Biochemist: The target is a phosphotransferase enzyme family protein from Actinomycetes: MTQLPWSELPRSVRDEVERRVGRVTASHPATGGRSNITTTLHTPHGPVFIKGARERPFVGSLRNEAATNPYVRELAPALLWSFETDGWVMLGFEHVDGHRADFSPGSADLPLLREALTQLEGLPLPPHATARVERHYDHEPAMSGEALVHSDLNRHNVLIAQGRAHIVDWAWACRGAPWVDLAMCAFGLMVAGHTIQAAEDWCRPSRVWTDGPHLDRFTAAHARVWAHAVSVDPSDWKQRAADIAQRWASAHGMAQTSIRSKEVPP

The starting binder is a nanobody: QLQLVESGGGLVQAGGSMRLSCAASRNVDFSVAGWHRQAPGKQRELVAKIKGDSTSYADSVKGRFTISRDNTKNTVYLQMNSLKVEDTAVYYCAALADFIFNAYWGQGTQVTVSS

Modelled complex:
Amino acid sequence: MTQLPWSELPRSVRDEVERRVGRVTASHPATGGRSNITTTLHTPHGPVFIKGARERPFVGSLRNEAATNPYVRELAPALLWSFETDGWVMLGFEHVDGHRADFSPGSADLPLLREALTQLEGLPLPPHATARVERHYDHEPAMSGEALVHSDLNRHNVLIAQGRAHIVDWAWACRGAPWVDLAMCAFGLMVAGHTIQAAEDWCRPSRVWTDGPHLDRFTAAHARVWAHAVSVDPSDWKQRAADIAQRWASAHGMAQTSIRSKEVPP
Amino acid sequence: QLQLVESGGGLVQAGGSMRLSCAASRNVDFSVAGWHRQAPGKQRELVAKIKGDSTSYADSVKGRFTISRDNTKNTVYLQMNSLKVEDTAVYYCAALADFIFNAYWGQGTQVTVSS
């Protein structure tokens, strides 16, 4: 996976962007993400946030994000334009001038996040959203369903601006059970310092929240995902997340996570 | 469905060289790939990792082992030089296809370094 600065994009791609936004005078790369370029461009008409990809898994993800944007405009920055040229898929979004949501206990951002999640719960499933969220969780049937799922809800994908929460990075938008995004948010709250009980209590007012066997099974599958990731590419932050995920599964009466479904050597 | 297949293991004399290969059964761009090893009676350890353009190595192999990949062949390599008896282990290829998701492991290949 290769991240590129604006200046290293092919001239043909840069020219096509500049035809849409004017001469680019500066760029400020973003970190992370599922694309070959993610940056804010400074233009004569103000900042524009762009994403671009040429590598196969990211190309499909960006096409999915572009197709999803019209259905999530209440929540996501508006897609201003998209194009494909010279093997690149390029997306231009309105710039949202805000901060990443603070998921820690007592944060003033949490009521805004709840409002955004309530709006998400009311959105229809886009016709193109045929991928299933459980594909990433050993095909756990408890996660199956026909609701729109963002599938990557965490503090890095929520921006707070102008008194509202914006949900960004819809590249993995898919279908699943309507409570899945809330469960991912609950995990994000735990990572940010909430107790398991406090995080689940935060979710319980939602009409779609579940406290039954489906949540139990999710916590087990979710813990296995983190354990597998740590086994392949260990890091302190992954280990902390995996430990929290395992404690959550244990609180739901699920057995200690074993790495059996991926043939990991003992 | 997707499998990682190691090859290139076997018997080698101390001071020798060996190249391990890890081929994916389909075209997949891995976000991270690496080689782990497990010697008899020891815990499995990460010996080399490649993530984007960045490589890293365990101290015990630094300067002797090189990880590389050929994206056109969907293959990750471990070049092992100046082999020592303590490098004797089963070597496993491992990868993540998608950030923390889609973890894959190979079945392992034995490397035996004789004195």
């Amino acid at each position: 996976m290769t991240q590129l600065p604006w200046s290293e994009l092919p001239r043909s791609v840069r020219d096509e962007v500049e035809r849409r936004v004017g001469r680019v005078t500066a760029s400020h790369p973003a970190t992370g993400g599922r694309s070959n370029i993610t940056t804010t461009l400074h233009t004569p008409h103000g900042p524009v946030f762009i994403k671009g990809a040429r590598e196969r898994p990211f190309v499909g993800s960006l096409r999915n994000e572009a197709a999803t944007n019209p259905y999530v405009r209440e929540l996501a920055p508006a897609l201003l334009w998209s194009f494909e040229t010279d093997g690149w898929v390029m997306l231009g979004f309105e710039h949202v001038d805000g901060h990443r949501a603070d998921f820690s206990p007592g944060s003033a951002d949490l009521p805004l996040l709840r409002e955004a999640l309530t709006q998400l719960e009311g959105l229809p499933l886009p016709p193109h959203a045929t991928a299933r969220v459980e594909r990433h969780y050993d095909h756990e049937p408890a996660m199956s369903g026909e609701a729109l799922v963002h599938s990557d809800l965490n503090r890095h994908n929520v921006l707070i601006a102008q008194g509202r929460a914006h949900i960004v990075d819809w590249a993995w938008a898919c279908r699943g059970a309507p409570w899945v995004d809330l469960a991912m948010c609950a995990f994000g709250l735990m990572v940010a310092g909430h107790t398991i009980q406090a995080a689940e209590d935060w979710c319980r007012p939602s009409r779609v929240w579940t406290d039954g066997p489906h949540l139990d099974r999710f916590t087990a599958a979710h813990a296995r995902v983190w354990a597998h990731a740590v086994s392949v590419d260990p890091s302190d932050w992954k280990q902390r997340a995996a430990d929290i995920a395992q404690r959550w599964a244990s609180a739901h009466g699920m057995a200690q996570t074993s790495i059996r479904s991926k043939e990991v050597p003992p | 469905q997707l499998q990682l297949v190691e090859s290139g293991g076997g018997l080698v004399q101390a001071g020798g060289s060996m190249r391990l290969s890890c081929a994916a059964s389909r075209n997949v761009d891995f976000s991270v790939a690496g080689w782990h090893r497990q010697a008899p009676g020891k815990q499995r350890e990460l010996v080399a990792k490649i993530k984007g353009d960045s490589t890293s190595y365990a101290d015990s192999v630094k300067g002797r082992f090189t990880i590389s990949r050929d994206n056109t062949k969907n293959t990750v390599y471990l070049q092992m030089n100046s082999l020592k008896v303590e490098d004797t282990a089963v070597y496993y290829c491992a990868a993540l296809a998608d950030f923390i998701f889609n973890a894959y492991w190979g079945q392992g290949t034995q490397v035996t370094v004789s004195s």

Where do they meet?

Structural biologist: All structures and binding effects here are model predictions, with no assay behind them. Numbering runs sequentially along each chain, not by an antibody scheme. The binder's CDR3 lies against target H136, Y137, W172 and the helix from V225 to V232. Its framework residues H36 and W105 also meet target V232, K49 in CDR2 forms a salt bridge with target D233, and CDR1 reaches target P57.

Biochemist: Binder D29 rests on that proline, near the like charge of target E55. True or false: D29→Y costs some binding.

Structural biologist: False; predicted binding is retained, and the baseline, our best design so far, stays. The tyrosine touches target M1, P57 and F58 and hydrogen-bonds to the M1 backbone, without a clear benefit here.

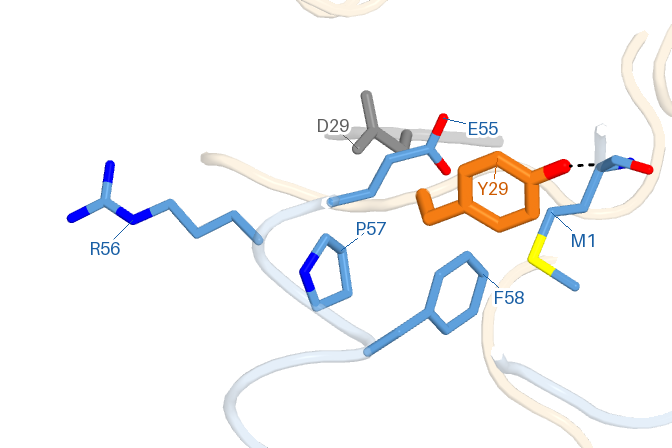
D29→Y, with the old side chain gray, the new one orange, and target M1, E55, P57 and F58 blue. Here and below, any dashes link polar atoms that lie close in one sampled model; only those that persist from model to model count as bonds in the text.

Biochemist: Binder S31, also in CDR1, has no steady partner. Is S31→D an improvement or a regression?

Structural biologist: Neither; it is predicted to perform on par and is not kept. The aspartate forms a salt bridge with target R34, and the pose shifts. The cost of stripping water from both charges may offset their attraction.

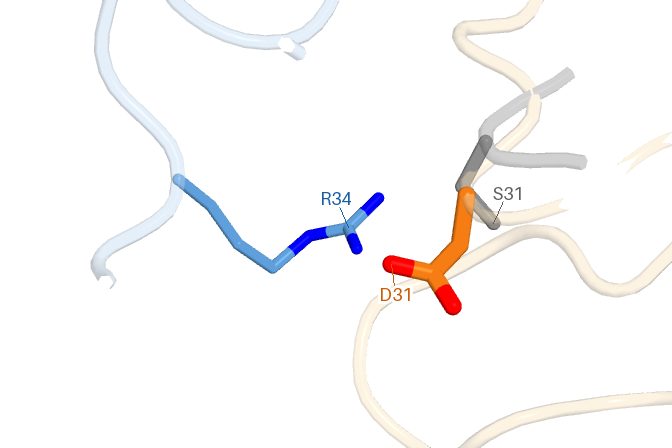
S31→D beside target R34.

Biochemist: Next door, binder V32 leans on target D233. What happens with V32→K?

Structural biologist: Predicted binding gets far weaker. Lysine beside aspartate sounds attractive, but no reliable bound arrangement emerges. Perhaps a long, charged chain cannot fit where the compact valine sits.

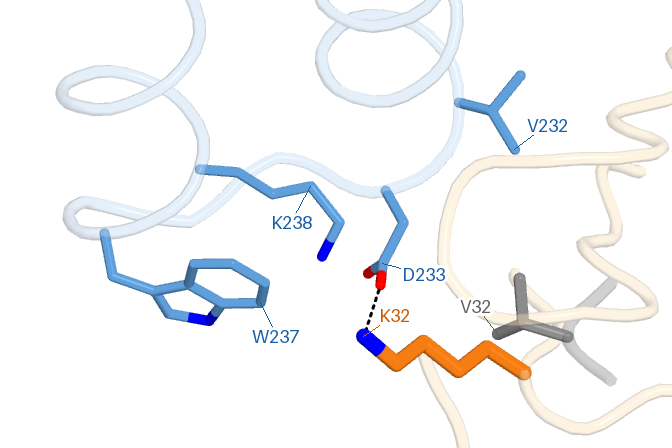
V32→K with target V232, D233, W237 and K238.

Biochemist: In CDR3, I100 lies against target W226 and A229. If we swap in I100→L, does the binder hold on any differently?

Structural biologist: Yes, its modelled hold is weaker. The pose shifts, leucine lands on target H136 and Y137, and binder L46 leaves target P234. The two side chains are equal in size, so isoleucine's branching near the backbone may suit this loop better.

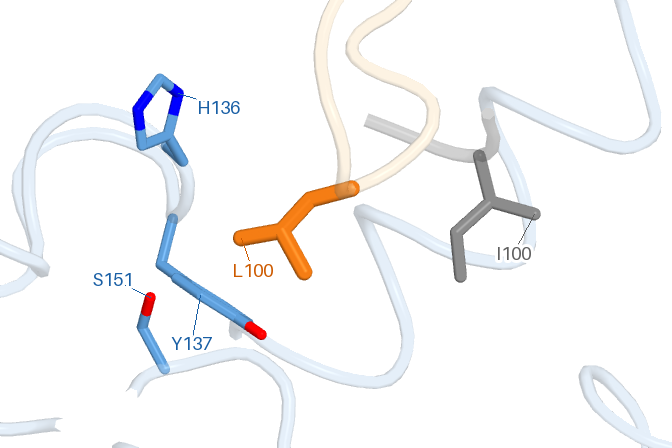
I100→L near target H136, Y137 and S151, with the old binder laid onto the new pose.

Biochemist: Binder D98 touches target W172. Say we engineer in D98→P. Gain, loss, or no real change?

Structural biologist: A large predicted loss, with the binder no longer placed convincingly. Proline restricts the backbone and removes both an amide hydrogen and the charge, any of which might unsettle CDR3.

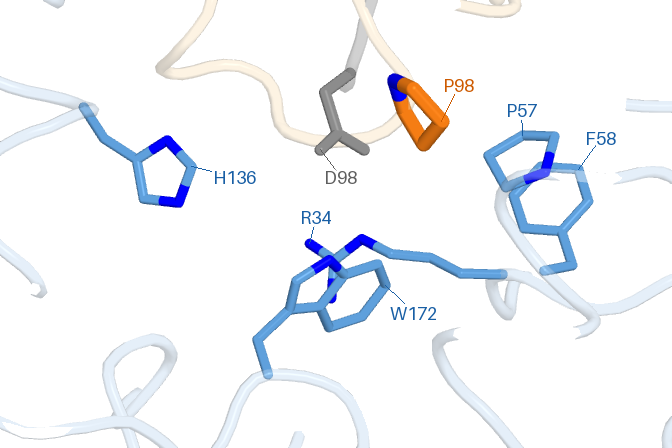
D98→P with target R34, P57, F58, H136 and W172.

Biochemist: Binder A103 sits against target H228. If the baseline acquires A103→R, which direction does binding move?

Structural biologist: Sharply downward, the predictions say. There is no trustworthy pose to inspect, but arginine plausibly needs more room than the target helix leaves. The starting design remains the baseline.

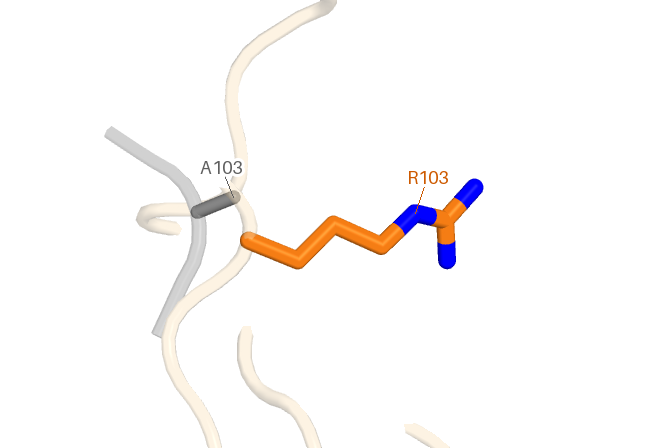
A103→R, with the old binder laid onto the new pose and no target residue close enough to draw.

Biochemist: Binder F101 contacts target H136, Y137, W172 and V225, while D29 meets target P57 and S31 is free. True or false: D29→Y/S31→D/F101→Y costs binding.

Structural biologist: False; computed binding is about the same, so the baseline stands. Binder Y29 touches target M1 and F58, D31 pairs with target R34, and Y101 moves to target W226 and W237. Binder L46 loses target P234, so gains and losses may cancel.

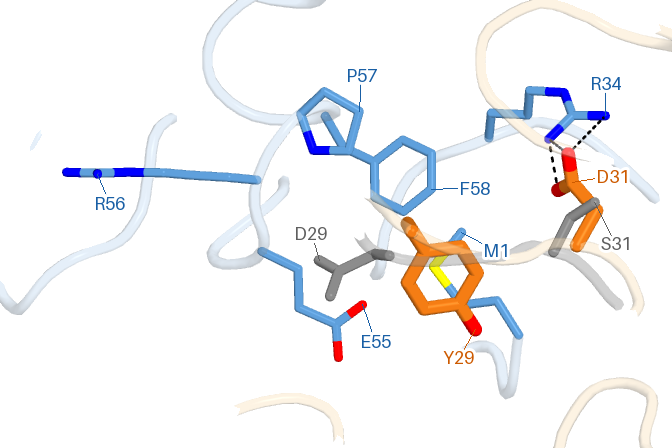
D29→Y/S31→D from this variant, with target M1, R34, P57 and F58.

Biochemist: In CDR2, K51 only grazes target D233. Is K51→S an improvement or a regression?

Structural biologist: A predicted improvement, and it becomes the baseline. Serine makes no lasting contact, but the pose shifts: binder L96 reaches target K238, F99 meets target H136, and D29 meets target F58. The benefit seems indirect, perhaps from removing bulk or positive charge near binder K49's partner, target D233.

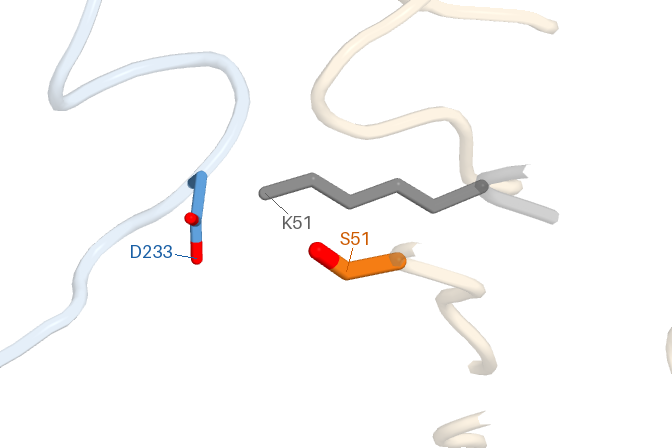
K51→S beside target D233.

Biochemist: In this new pose, binder F101 lies against target W226, W237 and K238. What happens if we go with F101→Y alone?

Structural biologist: Binding is predicted to weaken. Tyrosine keeps the same neighbours, so the contacts don't explain it. Its hydroxyl may be poorly accommodated beside the tryptophans, where it gains no hydrogen bond to the target.

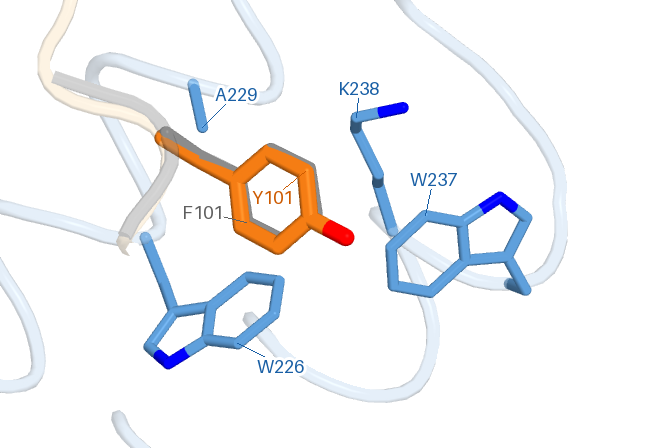
F101→Y with target W226, A229, W237 and K238.

Biochemist: Binder I100 now touches target H136 and Y137. With I100→W, does the binder hold on any differently?

Structural biologist: Yes, it is expected to lose some hold. Tryptophan spreads across target A131, V133, H136, W172 and C174 and hydrogen-bonds to S151. But the pose shifts, and binder L96 loses target A229 and K238. The big ring seems to win its contacts at the expense of the loop's fit.

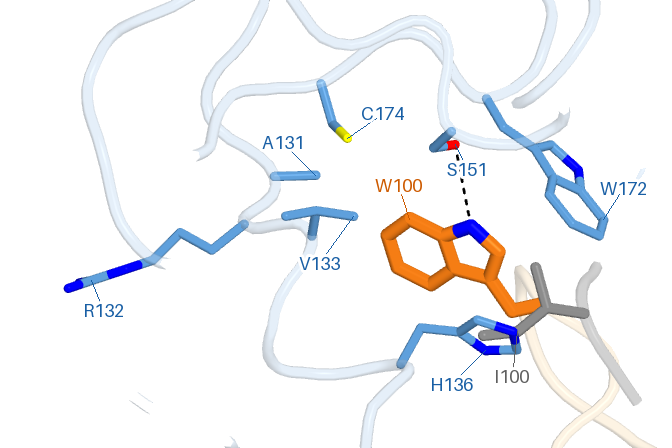
I100→W among target A131, V133, H136, S151, W172 and C174, with the old binder laid onto the new pose.

Biochemist: Binder S31 and A97, the latter in CDR3, lack steady partners, and F101 still faces target W226, W237 and K238. Say we introduce S31→D/A97→E/F101→Y. Gain, loss, or no real change?

Structural biologist: A predicted gain, and all three join the baseline. Binder D31 forms a salt bridge with target R34, while E97 finds no stable partner. The pose shifts, putting Y101 against target H136, Y137, W172 and V225, with a hydrogen bond to Y137. Binder D98 hydrogen-bonds to target H136, and F99 meets target W237. Tyrosine may be more welcome here because it has a polar partner, but no single replacement can take the credit.

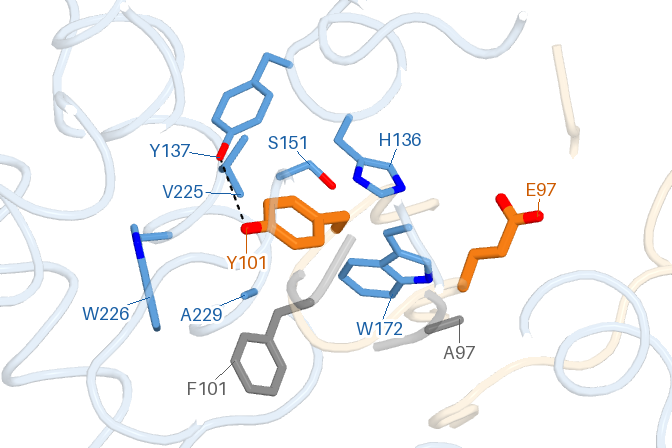
A97→E/F101→Y from this variant, with target H136, Y137, W172 and V225.

Biochemist: Binder N102 just brushes target R135 and H136. If the baseline acquires N102→W, which way does binding move?

Structural biologist: Probably nowhere; the prediction stays flat, and asparagine stays. Tryptophan settles against target H136, while binder D29 comes near the like charge of target E55. Position 102 may be too peripheral for a ring to add much.

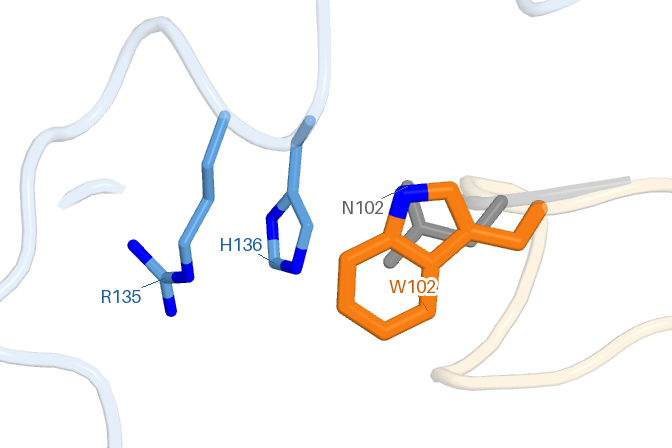
N102→W beside target R135 and H136.

Biochemist: Binder D29 rests on target P57 in this baseline. True or false: D29→Y now costs binding.

Structural biologist: False; it gains predicted binding and is carried forward. Tyrosine covers target M1, P57 and F58 and hydrogen-bonds to the M1 backbone. A ring plausibly suits that nonpolar patch, yet the same contacts bring no clear gain in the starting design. They don't explain the difference, which presumably depends on the other replacements.

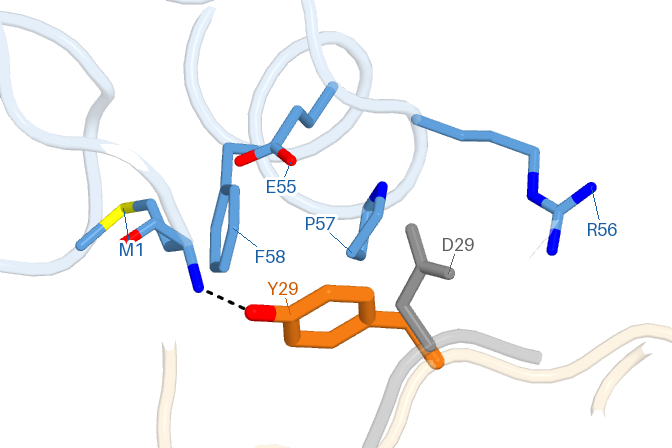
D29→Y with target M1, E55, R56, P57 and F58.

Biochemist: In CDR3, A94 contacts target V232, Y104 skims it, and N102 lightly touches target R135 and H136. Is A94→I/N102→F/Y104→W an improvement or a regression?

Structural biologist: Neither; it is computed to be on par and is not adopted. Binder I94 still meets target V232, W104 hardly reaches it, and F102 lies on target R135 and H136. Binder A103 gains contact with target V232, but H36 loses its packing there, and R44 loses a hydrogen bond to the target P265 backbone. The added bulk seems merely to redistribute contacts.

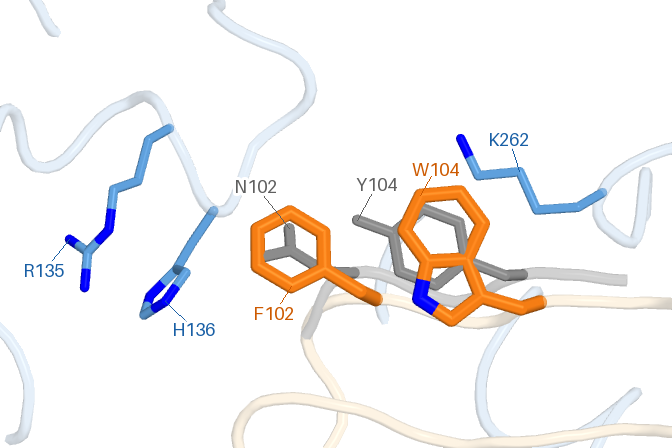
N102→F/Y104→W from this variant, with target R135, H136 and K262.

Biochemist: Which design comes out best overall?

Structural biologist: The one carrying D29→Y/S31→D/K51→S/A97→E/F101→Y, predicted to bind far better than the start: QLQLVESGGGLVQAGGSMRLSCAASRNVYFDVAGWHRQAPGKQRELVAKISGDSTSYADSVKGRFTISRDNTKNTVYLQMNSLKVEDTAVYYCAALEDFIYNAYWGQGTQVTVSS

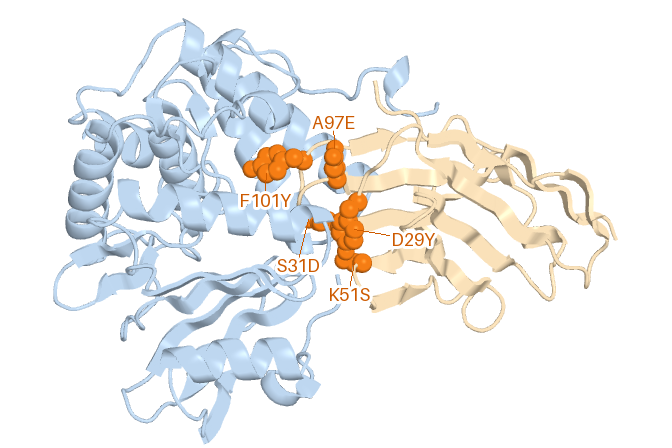
The final complex, with the target pale blue, the binder pale orange, and side chains that differ from the start as orange spheres.

Biochemist: So what does this target want from a binder?

Structural biologist: The predictions favor a closely fitted CDR3. Binder L96, I100 and a small A103 line the target helix, and F99 meets target W237. Binder D98 engages target R34, H136 and W172, while tyrosine at 101 appears suitable when it can hydrogen-bond to target Y137. Binder H36 and W105 flank target V232, and V32 and K49 meet target D233.

They also favor serine over lysine at binder position 51 and, on that background, acids at 31 and 97 together with Y101. With those in place, tyrosine at 29 helps, lying over target M1, P57 and F58.

They argue against lysine at binder position 32, proline at 98 and arginine at 103 most strongly, and also against leucine or tryptophan at 100. Extra bulk at 94, 102 and 104 brings no clear predicted benefit. More contacts alone are not enough, and a replacement's value can depend on the rest of the binder.